Q: This site on a molluscan profilin-1-like protein mixes nonpolar and charged side chains on exposed helices. How can a binder cover the former while satisfying the latter?

The target sequence: MSAKQTPTWEQYICALLEKGYVTRAAICSIKDGKRWAASPGFDVTAAEVMAIAAGFEDCGAKLREDGLCVGCAQYTLTRVNSTTMVGRSAASGSGCVIYRCCSCFVIGVYEDCACAGGCYNIITRMGDFLRYDGY

The starting 94-residue minibinder: NFMSEEEQRKILKKKIVAKLDELYKKAKNAGEKKTMKKIKKIKKALDKLNAKKLRKTLNLVNFITDEGIDKLSIKRVINIVKILLKIAQALVQQ

Structure prediction before any mutation:
Amino acid sequence: MSAKQTPTWEQYICALLEKGYVTRAAICSIKDGKRWAASPGFDVTAAEVMAIAAGFEDCGAKLREDGLCVGCAQYTLTRVNSTTMVGRSAASGSGCVIYRCCSCFVIGVYEDCACAGGCYNIITRMGDFLRYDGY
Amino acid sequence: NFMSEEEQRKILKKKIVAKLDELYKKAKNAGEKKTMKKIKKIKKALDKLNAKKLRKTLNLVNFITDEGIDKLSIKRVINIVKILLKIAQALVQQ
């Protein structure tokens, strides 16, 4: 019998991609930075996730110095509060939104600056949904 | 407003089925028999879910269809129904 119960996480990723604002998405554990699910080719590392977790604790101080790395892409941290971290790349027009649930991060990457608002909206809505559901 | 488990299930199923019926209509009008069959499978799966799992399902359905089902292309309807079926099946197995 299979002990693995990840199909729901994969379908949450599919739902985020279906909205058409993000090109990459992932859900990762806050505790150890492991990916619960991610879109194909989105190689968010545990080290990147743990740096993000620390960034929520120091109000982004270290990430502002070092840059915010997500899936091997670097962003300038532009916003962080208790639930949300936003990074942008002026050079590429891309950016990311990270929502902190209780036990996981919901991460989305957009490639076109016109998608930034939509990305923010869908990542925070999915994050709220997961918080409500106990994550 | 509190409700019993059974009352919550009935209300949640009714809301989900209403959305599924809209998707079914679009699939039928486009001749998408496989998608119509998947919607019927989703409906059957709902009967196996408790109120908590039905609320999860409704939230995802509302999230993914929030722009209005009438505005969705048939390609998106097909994809959305695939996603919803896999969620419903996964929730039944949990």

A: We can compare each mutant with the parent sequence, meaning the best design so far. All structures and outcomes here are computed, with no experimental confirmation.

Q: Binder Lys86, in helix 4, rests against target Gln11. Does K86Y make the binder stick better?

A: No, predicted binding is far worse. Tyr86 still meets Gln11, and binder Gln94 adds contact with target Pro7, so the contacts don't explain the loss.

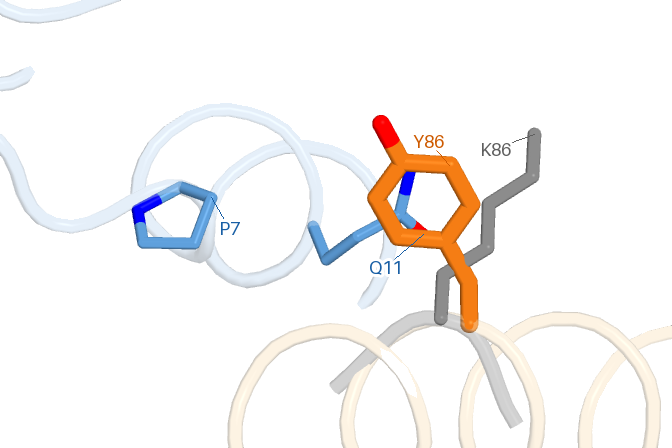
K86Y near target Pro7 and Gln11, with the old side chain gray, the new orange and target residues blue. Here and below, any dashes link polar atoms that lie close in one sampled model; the text follows the consensus of the predictions, so the two can differ.

Q: Binder Lys56, in helix 3, forms a salt bridge with target Asp133. Is K56N a gain-of-affinity replacement?

A: No, it reduces predicted affinity. Asn56 only grazes target Phe129 and Asp133. Losing the charge pair probably costs more than binder Leu60 gains by reaching Phe129.

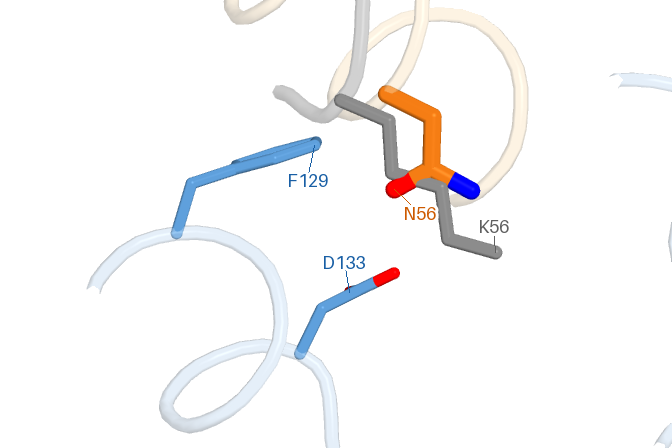
K56N near target Phe129 and Asp133.

Q: Asp66, in a binder loop, pairs with target Lys19 and Arg125. Is D66Q a stronger or weaker binder than the parent sequence?

A: Far weaker, as modelled. Gln66 touches both and hydrogen-bonds to Arg125, while binder Ile64 gains a backbone hydrogen bond with Lys19. These apparently cannot replace two salt bridges.

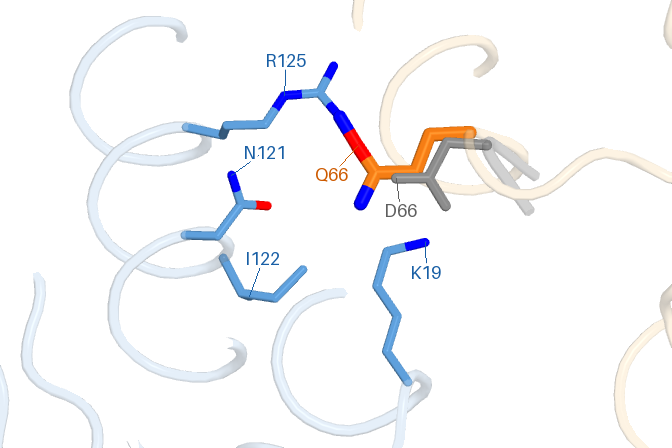
D66Q near target Lys19 and Arg125.

Q: Binder Phe63, in helix 3, nestles among target Ala15, Lys19, Ile122, Arg125 and Met126, with a backbone hydrogen bond to Lys19. Does F63D bring stronger binding?

A: No, predicted binding weakens sharply. No reliable bound arrangement emerges, plausibly because burying a small, charged group in largely nonpolar surroundings is costly.

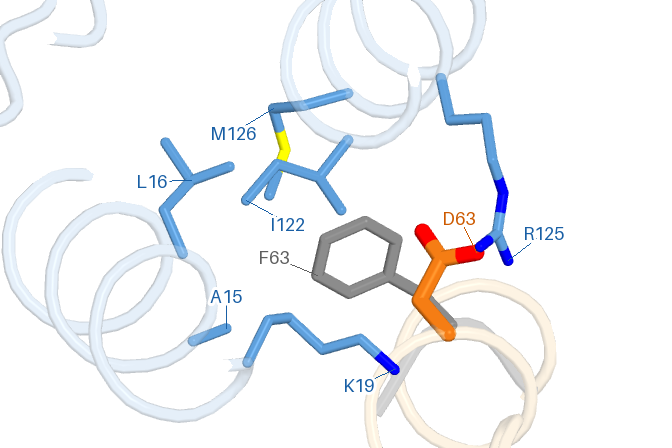
F63D laid onto the parent's pose, near target Ala15, Ile122 and Met126.

Q: Is binding impaired by F63L, in that same pocket?

A: No, it's predicted to be roughly preserved, and the parent sequence stays. Leu63 keeps the backbone bond and touches target Ile122, Arg125 and Met126. Binder Leu60 reaches target Phe129, and binder Ile64 adds a backbone bond with target Lys19. Nonpolar bulk seems to matter more than aromaticity.

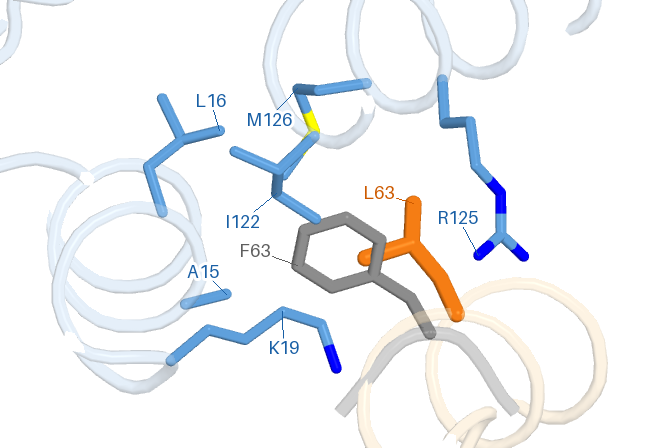
F63L near target Ile122, Arg125 and Met126.

Q: Binder Ile83, in helix 4, lies against target Cys14 and Glu18. Would I83N make the binder better?

A: Probably not; it looks far worse. The predicted placement becomes uncertain, perhaps because a polar amide cannot reproduce isoleucine's close fit.

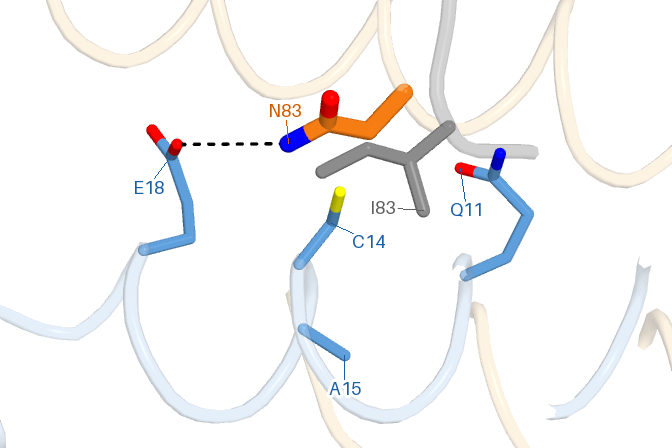
I83N near target Cys14 and Glu18.

Q: Back at binder Lys56, paired with target Asp133, does K56R improve the grip?

A: No, predicted binding stays roughly where it was. Arg56 keeps the salt bridge and adds a hydrogen bond to target Tyr135, suggesting that either positive side chain serves.

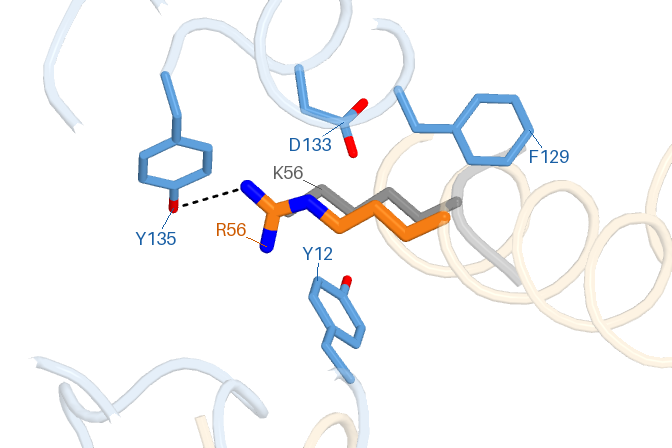
K56R near target Asp133 and Tyr135.

Q: Is I83M, at the binder's contact with target Cys14 and Glu18, a gain-of-affinity replacement?

A: No, computed affinity falls steeply, and the binder again has no dependable placement. Methionine is nonpolar too, so isoleucine's compact, branched shape probably matters.

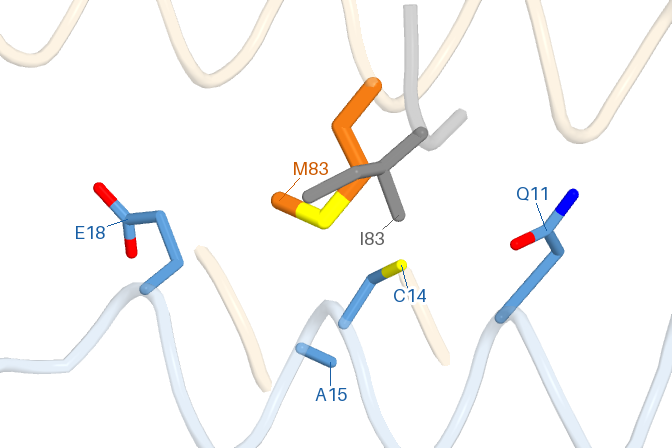
I83M near target Cys14 and Glu18.

Q: Binder Ile64, in helix 3, touches target Ala15. Is the I64L mutant stronger or weaker?

A: Stronger in the prediction, so it becomes the parent sequence. Leu64 keeps Ala15 and also reaches target Glu18. Moving the branch outward may improve the fit, and leucine generally suits helices better.

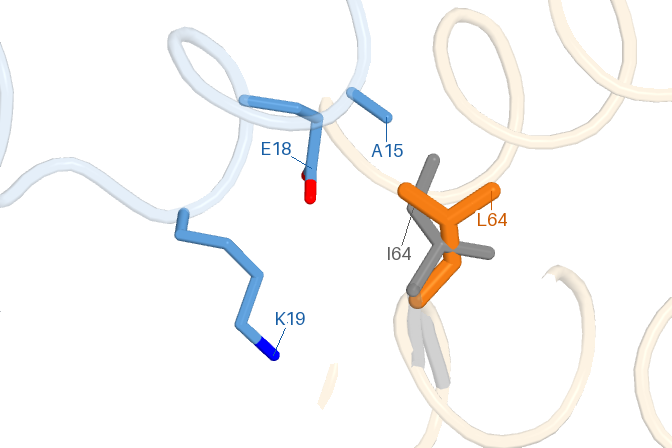
I64L near target Ala15 and Glu18.

Q: Binder Leu60, in helix 3, leans on target Tyr12. Does L60Q bring stronger binding than this new parent's?

A: No, modelled binding weakens. Gln60 touches target Tyr12 and Met126, but binder Ile87 loses target Thr8. An amide probably sheds water here without a compensating hydrogen bond.

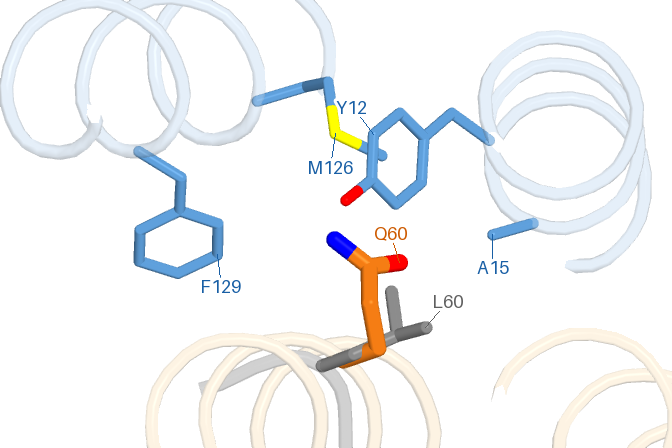
L60Q near target Tyr12 and Met126.

Q: Binder Ile87, in helix 4, now contacts target Thr8, Gln11 and Tyr12. Is binding impaired by I87F?

A: Not at all; it's predicted to be enhanced, and I87F joins I64L in the parent sequence. Phe87 has the same neighbours, while binder Phe63 gains target Leu16. The broader ring may cover this patch more fully.

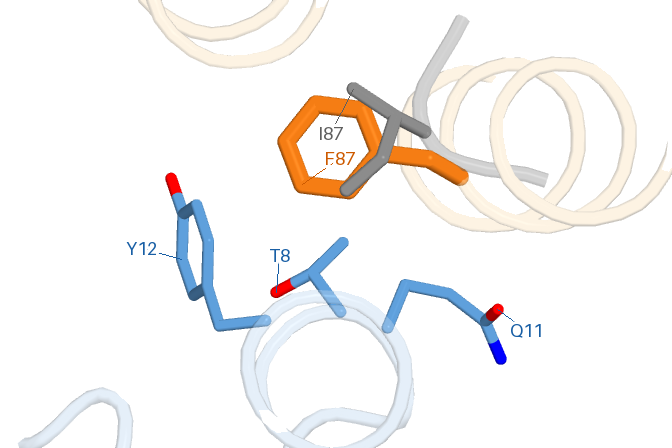
I87F near target Thr8, Gln11 and Tyr12.

Q: In this parent, binder Lys56 hydrogen-bonds to target Tyr135. Would K56R make the binder better now?

A: Probably not; the prediction looks unchanged, so lysine stays. Arg56 rests against target Asp133 instead, apparently an even trade.

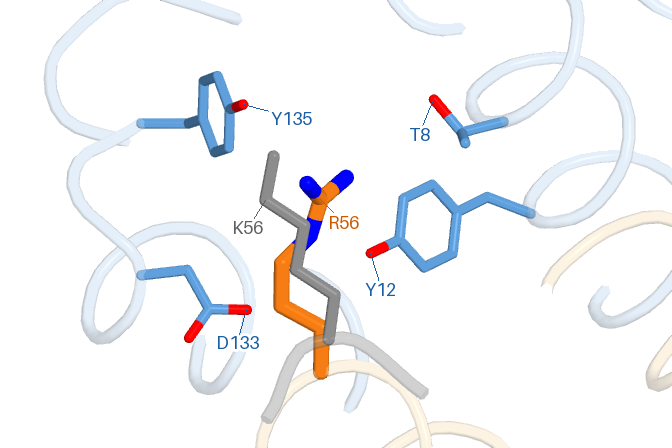
K56R in the updated parent, near target Asp133 and Tyr135.

Q: Binder Arg76, in helix 4, forms a salt bridge with target Glu18 but sits near positively charged target Lys19. Does R76H make the binder stick better?

A: No, expected binding stays about level. His76 touches and hydrogen-bonds to Glu18, and binder Asn79 also bonds to it. Binder Ile83 loses Glu18, and binder Glu67 loses its salt bridge with Lys19. The gains and losses may cancel.

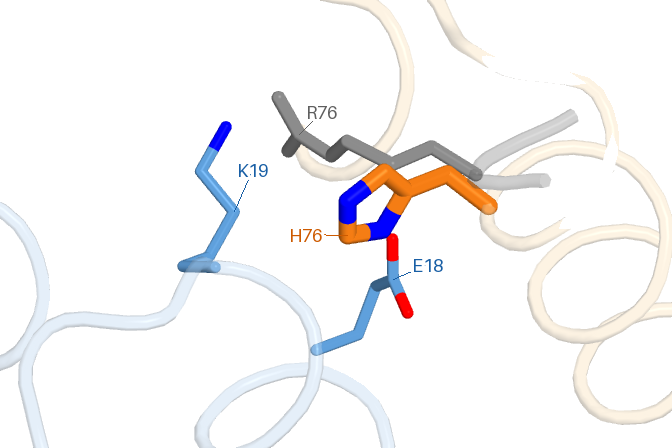
R76H near target Glu18 and Lys19.

Q: Binder Arg55, in helix 3, now only brushes target Tyr132. Does R55W gain affinity?

A: No, predicted affinity drops greatly. Tryptophan finds no lasting partner, and the binder shifts: its Phe63, Asn79 and Lys86 lose target Leu16, Glu18 and Gln11, respectively. The local contacts don't explain why it moves.

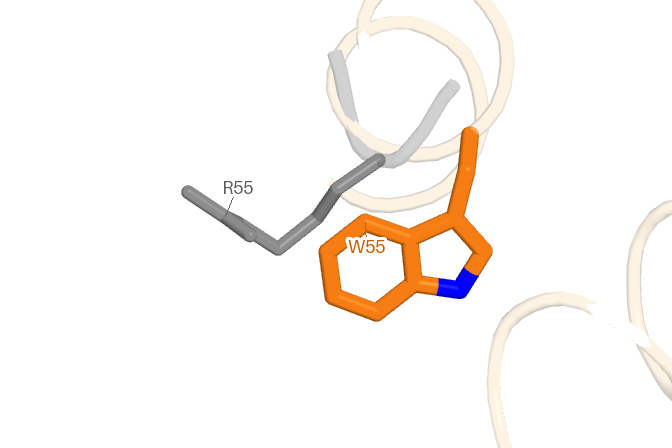
R55W, with the old binder laid onto the new pose and no target residue close enough to draw.

Q: Binder Ile80, in helix 4, sits against target Glu18. Is the I80E mutant stronger or weaker?

A: Neither, it's predicted to be about on par. Glu80 scarcely reaches Glu18, which loses its salt bridge with binder Arg76 but gains a hydrogen bond from binder Asn79, possibly in compensation.

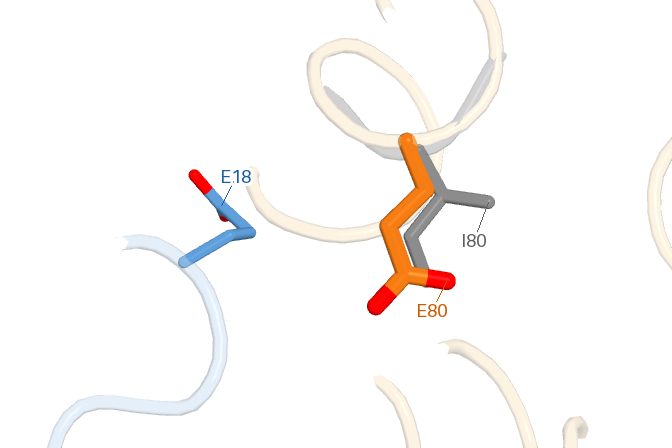
I80E near target Glu18.

Q: The parent still has Arg76 paired with target Glu18. Does R76L bring stronger binding?

A: No, computed binding weakens greatly. Leu76 touches Glu18, but the binder shifts. Its Asn59, Leu60 and Phe63 lose target Phe129, Tyr12 and Ala15, respectively, despite new contacts elsewhere, including a salt bridge from binder Lys56 to target Asp133. Since histidine is tolerated, polar bonding to Glu18 probably helps hold the alignment.

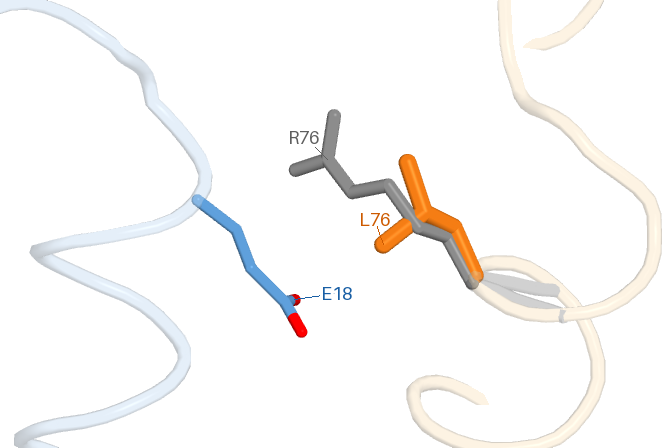
R76L near target Glu18, with the old binder laid onto the new pose.

Q: Which design comes out best overall?

A: I64L+I87F, which has a confidently modelled interface and is predicted to bind far better than the start.

Its sequence: NFMSEEEQRKILKKKIVAKLDELYKKAKNAGEKKTMKKIKKIKKALDKLNAKKLRKTLNLVNFLTDEGIDKLSIKRVINIVKILLKFAQALVQQ

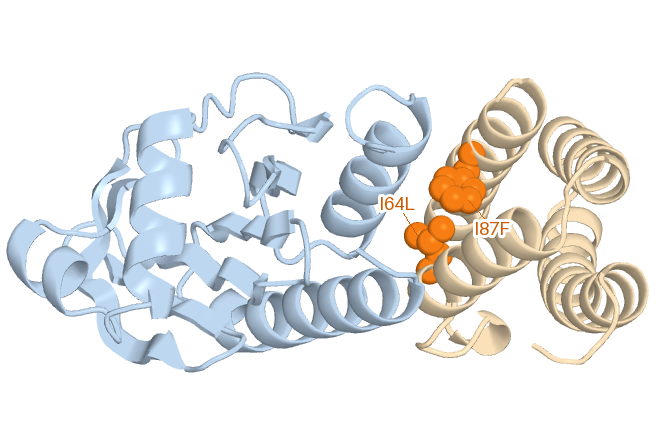
The final complex, with the target pale blue, the binder pale orange and the I64L+I87F side chains as orange spheres.

Q: What does this target want from a binder, then?

A: The predictions favor a well-fitted nonpolar core. That means phenylalanine or leucine at binder position 63 against target Ile122 and Met126, and leucines at 60 and 64 against target Tyr12 and Ala15. On binder helix 4, they favor isoleucine at 83 by target Cys14, and phenylalanine at 87 over target Thr8, Gln11 and Tyr12.

Around that core, they favor complementary polar groups: binder Asp66 between target Lys19 and Arg125, lysine or arginine at 56 near target Asp133 and Tyr135, and arginine or histidine at 76 for target Glu18. Binder position 80 appears more forgiving.

They argue against making binder positions 60, 63 or 83 polar, putting methionine at 83, neutralizing 56 or 66, placing leucine at 76, and adding bulky aromatics at 55 or 86.